The target, a plant acyl carrier protein, posed a problem of mixed chemistry: its site combined exposed hydrophobic side chains with many aspartates and glutamates, and covering such a surface means displacing water that carboxylates hold tightly.

Target sequence: MGSYEAAMYSKTGGSQNYNQRRLIGVAFTQVFRRHFSEEVSGSFLDKSEVTDRVINCVKNFQKVDPSKVTPNAHFQNDLGLDSLDTVEVVMALEEEFGFEIPDNEADKINSINLAVDFIASHPQAK

Starting binder, an 87-residue helical minibinder: DEEIVERERELFMEMLELVKGNPPEGLENGRALKLMIQSFYRRQLRKLRREKDPRKKRRLQAFSRRELDEVMDKVNAYEAELRAAAQ

Co-folded model of the target and the binder:
């Protein structure tokens, strides 16, 4: 946790993004608030639809046995995916639903139902 | 463009050398390291997804996950030893 995490954090340039975020934040807040409100007021996907699309997406992943893909399947324990496979699966879900999942949330998505819960609660999912 | 691909490669090589010379101390540090490797891989895949130049895309794909798998295998093996010793 210590030296590896600190070294990785400093090399990703976190401080550079802070200054740019402050300046863009004012303009982005005005534009984002308008667009975000419109999406939030009318655009949450139906959870049943999200479930079907997540299952289909996971079934098409090359290492997955489609018969094991159930609404509660755990990526590693039930589907036999390793840690890097799960990164690939979540990336495929980003493509399917048209938005990027933040790193800290992507790290928590280890099962079909967790993916569905996150995507269905996210107003940018399409 | 080529500079961005080369920087991602540098970070990858540095991560490999850190793990090879300094295995994680305990299960918590092993978990943290695996999360960092996953995050690094995710950023590479996003870069690959966004790249439209076929030449650069092929170079990004040449960044195989084999080296990351090797590091993951070392961390997983080390964690298995820790769990066995605790039994």

All structures and binding outcomes here were computed, not measured. Binder helices 2 and 3 initially faced the target from Asp82 to Asp107, with peripheral contacts near target Tyr4. At each step, a script made substitutions in the parent sequence, meaning the best binder so far.

## Step 1: Positions 33, 45, 65

The model said Leu33Glu, Leu45Met and Arg65Leu greatly weakened the interface. Binder Arg65, on helix 3, had formed salt bridges with target Asp82, Asp85 and Glu88, which leucine could not replace. That was a plausible cause, although position 33 also lost target Tyr4 and the binder shifted. Methionine at 45 still met target Met91.

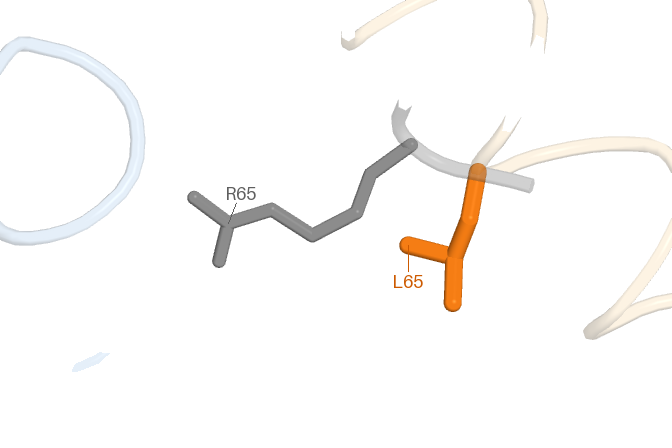
Arg65Leu, with the old binder overlaid on the new pose: old side chains are gray, new ones orange and target residues blue, though none is near enough to appear here. In every panel, a dashed line is a polar contact in that particular model; the discussion ignores those that don't recur across predictions.

## Step 2: Positions 28, 36, 38

Glu28Ala, Met36Glu and Gln38Met, all on helix 2, were expected to leave affinity roughly intact. Methionine at 38 gave up a hydrogen bond to the backbone of target Ser83 but still rested against Ser83 and Val87. Position 36 lost target Tyr4, suggesting that contact was dispensable. The parent sequence was kept.

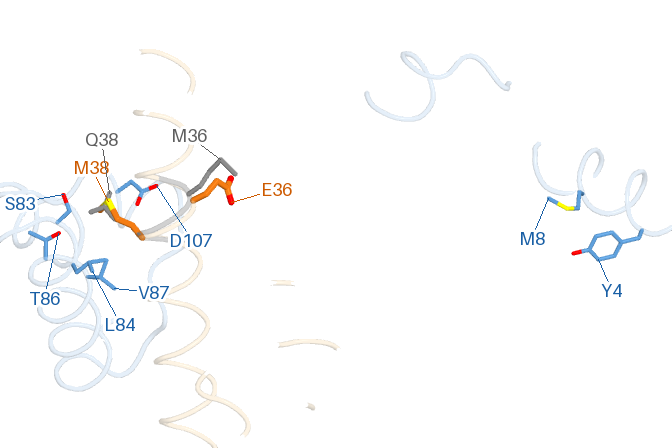
Gln38Met and Met36Glu with target Tyr4, Ser83 and Val87.

## Step 3: Positions 35, 46, 65

Leu35Met, Arg46Tyr and Arg65Gln severely compromised predicted affinity, and the binder could not be placed reliably. Its Arg46, on helix 2, had paired with target Glu94 and Asp103 and hydrogen-bonded to the backbone of Ile101. Neutralizing both arginines probably left those acids and the Asp82 cluster poorly compensated.

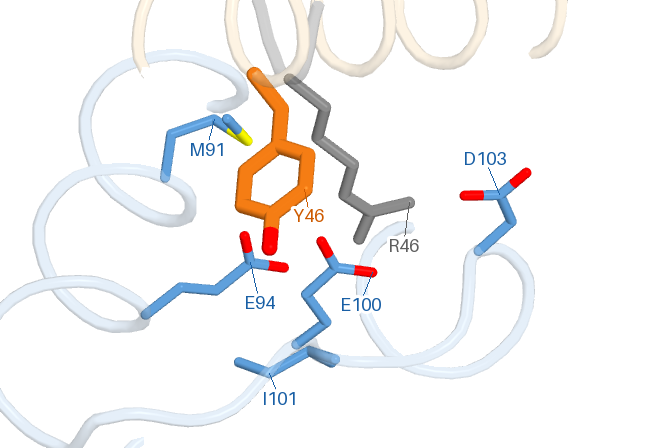
Arg46Tyr, overlaid on the earlier pose, with target Glu94, Ile101 and Asp103.

## Step 4: Positions 18, 40, 65

For the Leu18Phe, Phe40Lys and Arg65Glu variant, modelled binding deteriorated sharply, with no dependable complex. Binder Leu18 had touched target Tyr4, while Phe40 had no regular partner. Charge reversal at 65 was the likeliest culprit, since glutamate would face a cluster of target carboxylates.

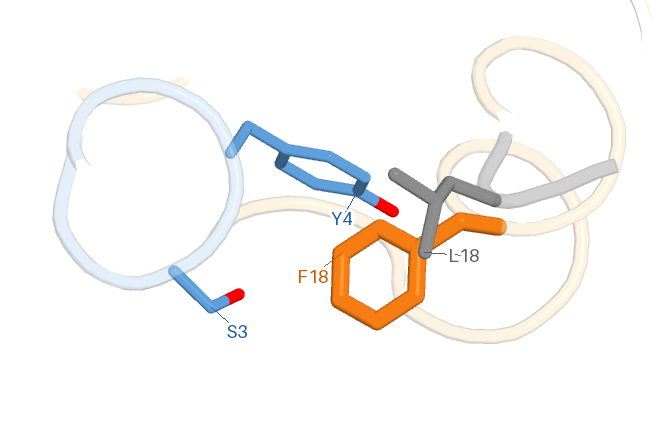
Leu18Phe, overlaid on the earlier pose, with target Ser3 and Tyr4.

## Step 5: Positions 14, 42, 45

Glu14Arg, Arg42Phe and Leu45Asp greatly weakened predicted binding and left the binder's placement uncertain. Its Arg42 had bridged target Asp103 and Asp107, and its Leu45 had covered target Met91. Phenylalanine cannot form salt bridges and aspartate is costly to bury, so either helix 2 change could have been responsible.

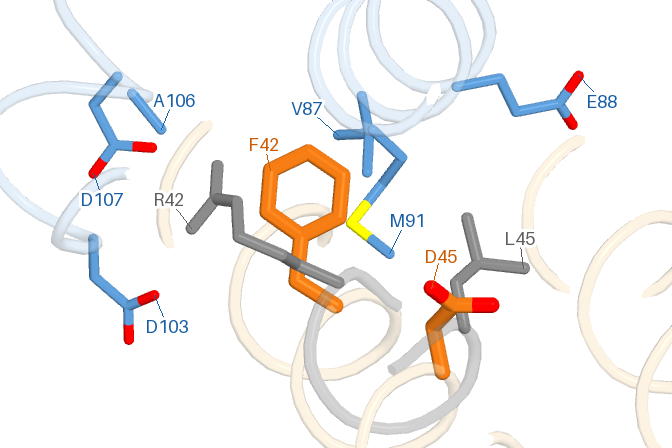
Arg42Phe and Leu45Asp, overlaid on the earlier pose, with target Met91, Asp103 and Asp107.

## Step 6: Positions 14, 38, 41

With Glu14Arg, Gln38Glu and Tyr41Arg, the binder was predicted to bind less strongly. Arginine at 41 kept tyrosine's packing against target Leu84 and Val87 and replaced its hydrogen bond to Glu88 with a salt bridge. However, glutamate at 38 sat near target Asp107. Repulsion there, or loss of the aromatic ring, may have outweighed the new pairing.

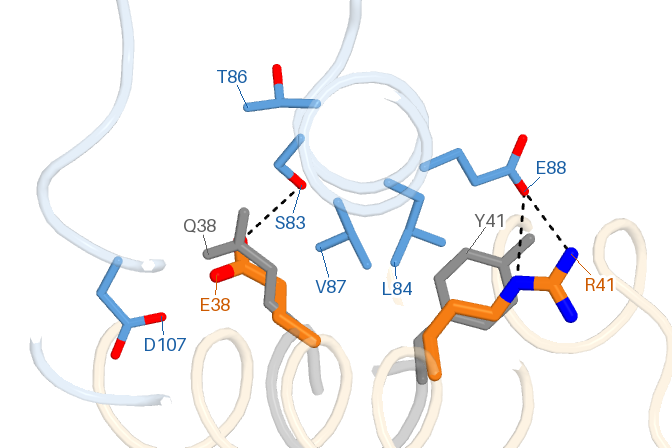
Gln38Glu and Tyr41Arg with target Leu84, Glu88 and Asp107.

## Step 7: Positions 14, 18, 25

According to the model, Glu14Ala, Leu18Glu and Glu25Asp left the interface about as strong. Position 18, on helix 1, released target Tyr4 as the binder shifted, again suggesting that contact mattered little. The other two positions had no lasting partners, and the parent sequence stayed.

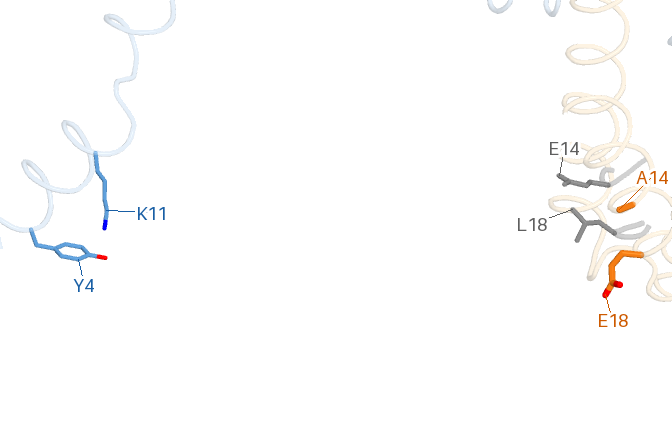
Leu18Glu and Glu14Ala with target Tyr4 and Lys11.

## Step 8: Positions 22, 36, 41

Asn22Arg, Met36Phe and Tyr41Leu were expected to lower affinity drastically, and no trustworthy arrangement emerged. Positions 22 and 36 had reached only target Tyr4, so suspicion fell on 41. Leucine lacks both the broad ring that had covered target Leu84 and Val87 and a hydroxyl to offer Glu88.

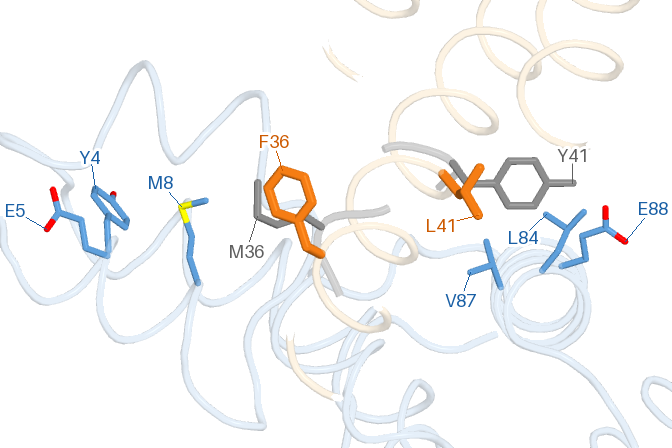
Tyr41Leu and Met36Phe with target Tyr4, Leu84, Val87 and Glu88.

## Step 9: Positions 35, 41, 49

Leu35Ile, Tyr41Ile and Arg49Lys compromised computed affinity. Isoleucine at 41 only grazed target Leu84. Arginine at 49 had paired with target Glu94, Glu95 and Glu100, whereas lysine kept just Glu95. The binder shifted, its Gln38 left target Ser83 and Val87, and new salt bridges elsewhere apparently failed to compensate.

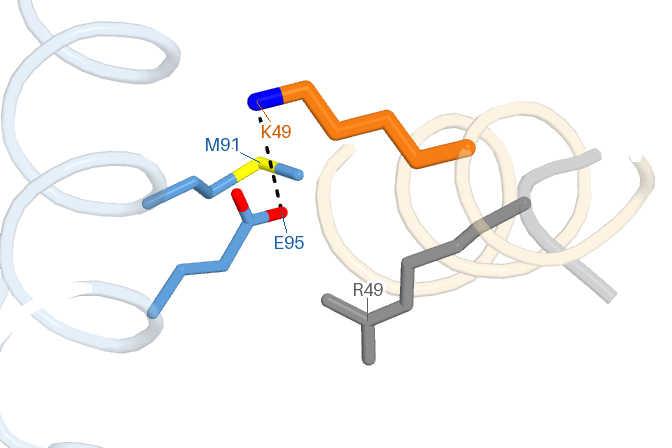
Arg49Lys, with the old binder overlaid on the new pose, beside target Met91 and Glu95.

## Step 10: Positions 37, 38, 40

For the Ile37Leu, Gln38Met and Phe40Leu variant, predicted binding improved, making it the new parent sequence. Methionine at 38 lay against target Ser83 and Val87, where it may have been cheaper to bury than glutamine's amide. Neither new leucine held a target contact. Still, Gln38Met had brought no net gain in step 2, so the credit belonged to the combination.

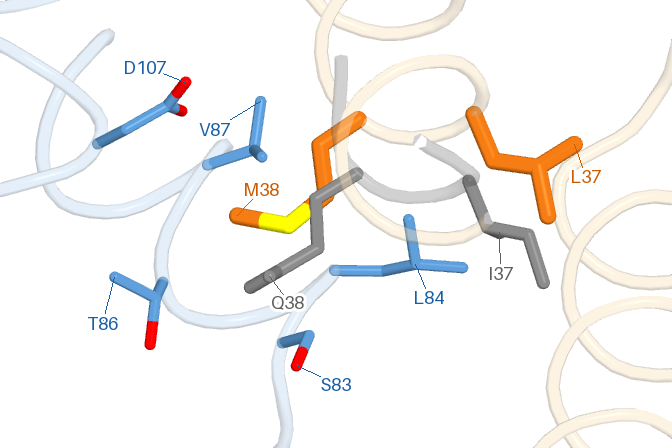
Gln38Met and Ile37Leu with target Ser83, Leu84 and Val87.

## Step 11: Positions 38, 46, 49

Met38Ala, Arg46Gln and Arg49Lys weakened modelled binding. Alanine hardly reached the surface methionine had covered. Positions 46 and 49 kept some packing but lost their salt bridges, even though lysine preserved the charge. In the shifted complex, binder Arg42 picked up target Glu94 while giving up Asp107.

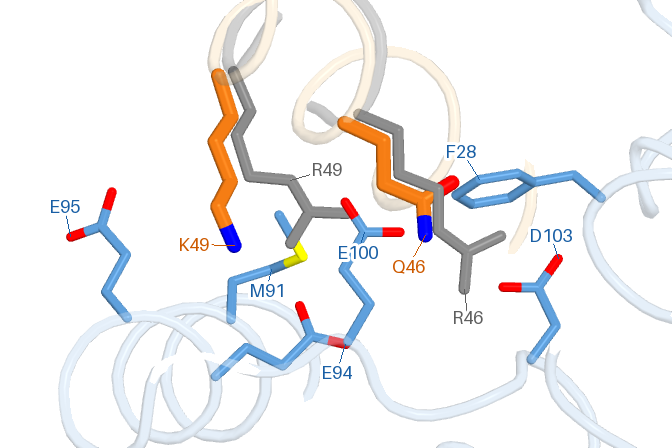
Arg46Gln and Arg49Lys, with the old binder overlaid on the new pose, beside target Met91, Glu94 and Glu95.

## Step 12: Positions 37, 45, 61

Carrying Leu37Ile, Leu45Tyr and Gln61Arg, the binder was expected to bind about as strongly, and the parent sequence was retained. Tyrosine at 45 covered target Met91 as leucine had, suggesting room for a ring. Arginine at 61 found no steady partner, a hint that positive charge needed proper placement to help.

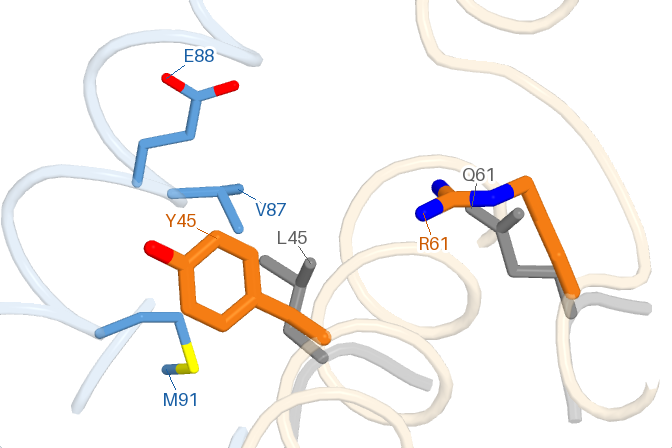
Leu45Tyr and Gln61Arg with target Val87, Glu88 and Met91.

## Step 13: Positions 18, 42, 46

The model said Leu18Val, Arg42Lys and Arg46Lys weakened the interface. Lysine at 42 lost target Asp107 and took over much of the former role of 46, where lysine reached only target Glu100. Binder Arg49 and Arg50 both lost that glutamate. Since charge was conserved, arginine's longer reach and broad, hydrogen-bonding guanidinium group probably mattered.

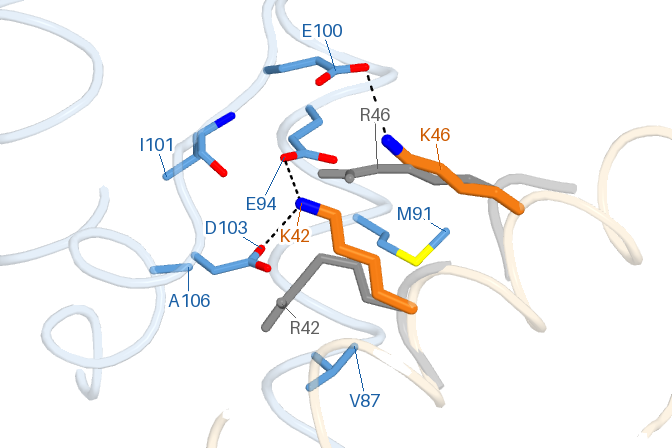
Arg42Lys and Arg46Lys with target Glu94, Glu100 and Asp103.

## Step 14: Positions 18, 46, 65

Leu18Val, Arg46Leu and Arg65Phe were expected to lower affinity steeply, with no credible docking. Position 18 had no stable contact to lose. Hydrophobic replacements might have mimicked the arginines' packing against target Met91 and Leu84, but offered nothing to the surrounding acids.

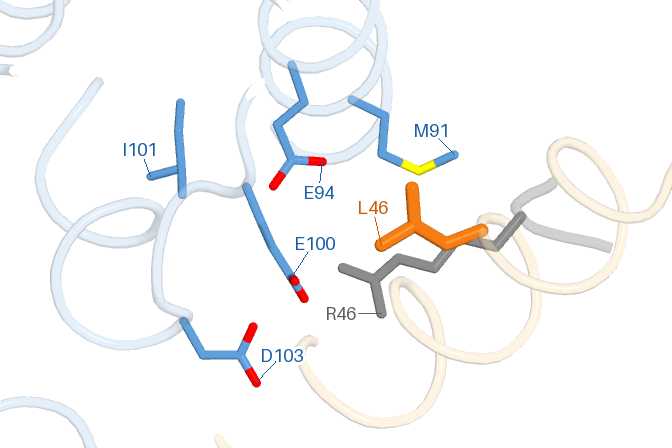
Arg46Leu with target Met91, Glu94 and Asp103.

## Step 15: Positions 14, 46, 65

Glu14Leu, Arg46Ser and Arg65Tyr badly compromised predicted affinity, leaving the complex unresolved. Position 14 had been outside the interface. Serine and tyrosine can donate hydrogen bonds, but neutral hydroxyls were apparently no substitute for the arginines' salt bridges.

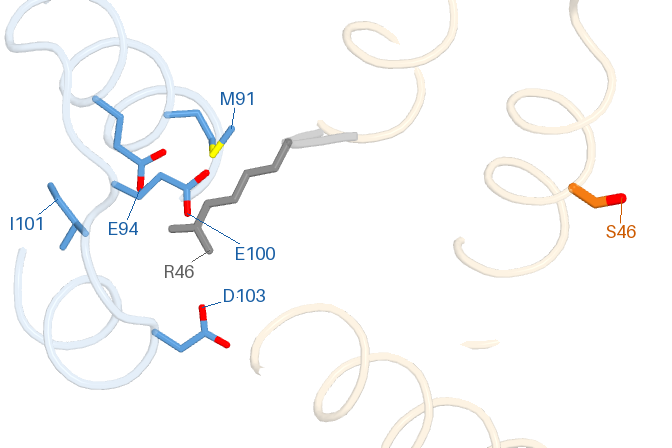
Arg46Ser, overlaid on the earlier pose, with target Glu94, Ile101 and Asp103.

## Step 16: Positions 15, 45, 46

For the Met15Val, Leu45Ala and Arg46Leu variant, computed binding deteriorated greatly, and no convincing placement emerged even with binder Arg65 present. Alanine would cover less of target Met91, and leucine could not pair with Glu94 or Asp103. An indirect effect of position 15, away from the interface, was also possible.

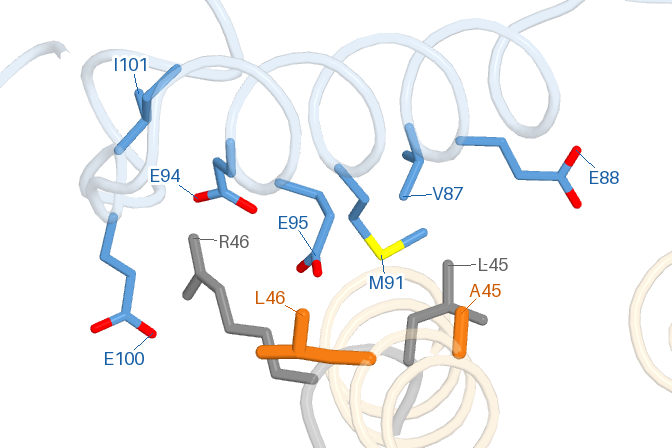
Arg46Leu and Leu45Ala with target Glu88, Met91 and Glu94.

## Step 17: Positions 6, 30, 73

Glu6Ile, Gly30Ala and Asp73Asn strengthened predicted binding and were carried into the parent sequence. None held a target contact before or after, so direct interactions did not explain the gain. Removing negative charge may have eased repulsion, and alanine may have steadied helix 2. Meanwhile, the salt bridge with target Glu100 passed from binder Arg50 to Arg46.

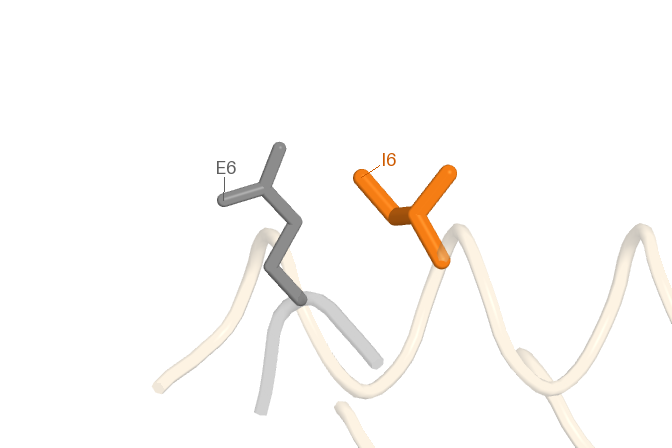
Glu6Ile, with the old binder overlaid on the new pose and no target residue near enough to draw.

## Step 18: Positions 42, 65, 68

With Arg42Leu, Arg65Glu and Leu68Ile, the binder was predicted to bind far less strongly. It docked differently, and none of the new side chains engaged the target consistently. Losing salt bridges at both ends of the site, around target Asp82 and Asp107, probably undid the original arrangement.

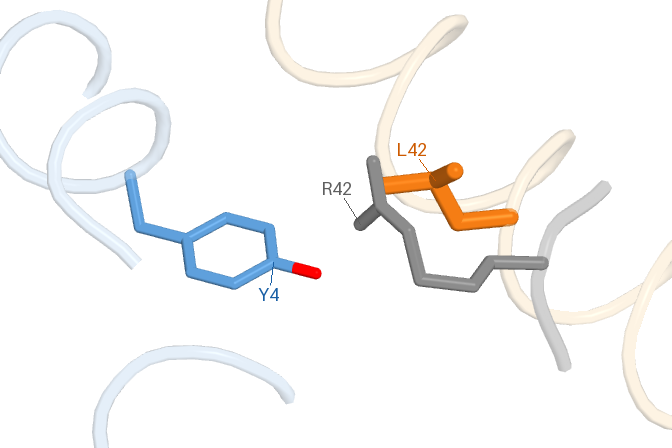
Arg42Leu, with the old binder overlaid on the new pose, and target Tyr4.

## Step 19: Positions 35, 45, 49

In the model, Leu35His, Leu45Tyr and Arg49Phe greatly weakened the interface. The binder shifted, and phenylalanine at 49 leaned on target Glu95 without arginine's salt bridges to Glu94 and Glu95 or its hydrogen bond to the Met91 backbone. That seemed the likeliest cause, since Leu45Tyr had been tolerated in step 12 and histidine at 35 gained a hydrogen bond to target Asp107.

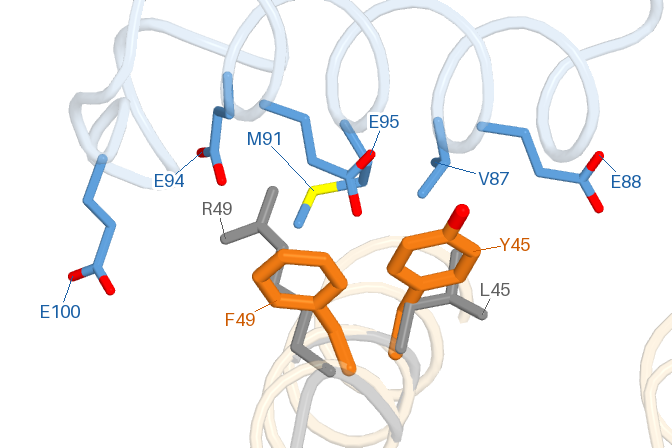
Arg49Phe and Leu45Tyr with target Met91, Glu94 and Glu95.

## What the predictions favored

The best design came from step 17: DEEIVIRERELFMEMLELVKGNPPEGLENARALKLMLMSLYRRQLRKLRREKDPRKKRRLQAFSRRELDEVMNKVNAYEAELRAAAQ

It combined Ile37Leu, Gln38Met and Phe40Leu with Glu6Ile, Gly30Ala and Asp73Asn. Its interface was modelled with confidence, and its predicted binding was far better than the starting binder's.

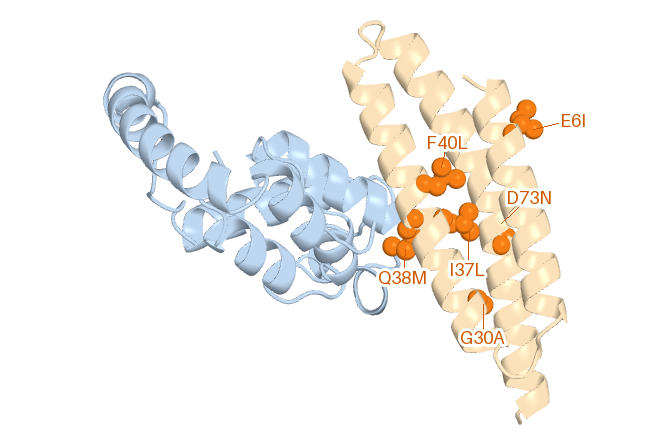
The final complex, with the target pale blue, the binder pale orange and side chains that differ from the start as orange spheres.

Because substitutions came in groups, preferences at single positions remained inferences. The predictions favored binder arginines facing the target's acids: 42 at Asp103 and Asp107, 46 at Glu94, Glu100 and Asp103, 49 at Glu94 and Glu95, and 65 at Asp82, Asp85 and Glu88.

Between those charges, they favored substantial packing side chains: methionine at 38 against target Ser83 and Val87, tyrosine at 41 across target Leu84, Val87 and Glu88, and leucine or tyrosine at 45 over target Met91. Contacts with target Tyr4 appeared optional. The changes to avoid were replacing those arginines (even with lysine, where tried), giving up binder Tyr41, trimming 38 or 45 to alanine, and placing acids at 38, 45 or 65.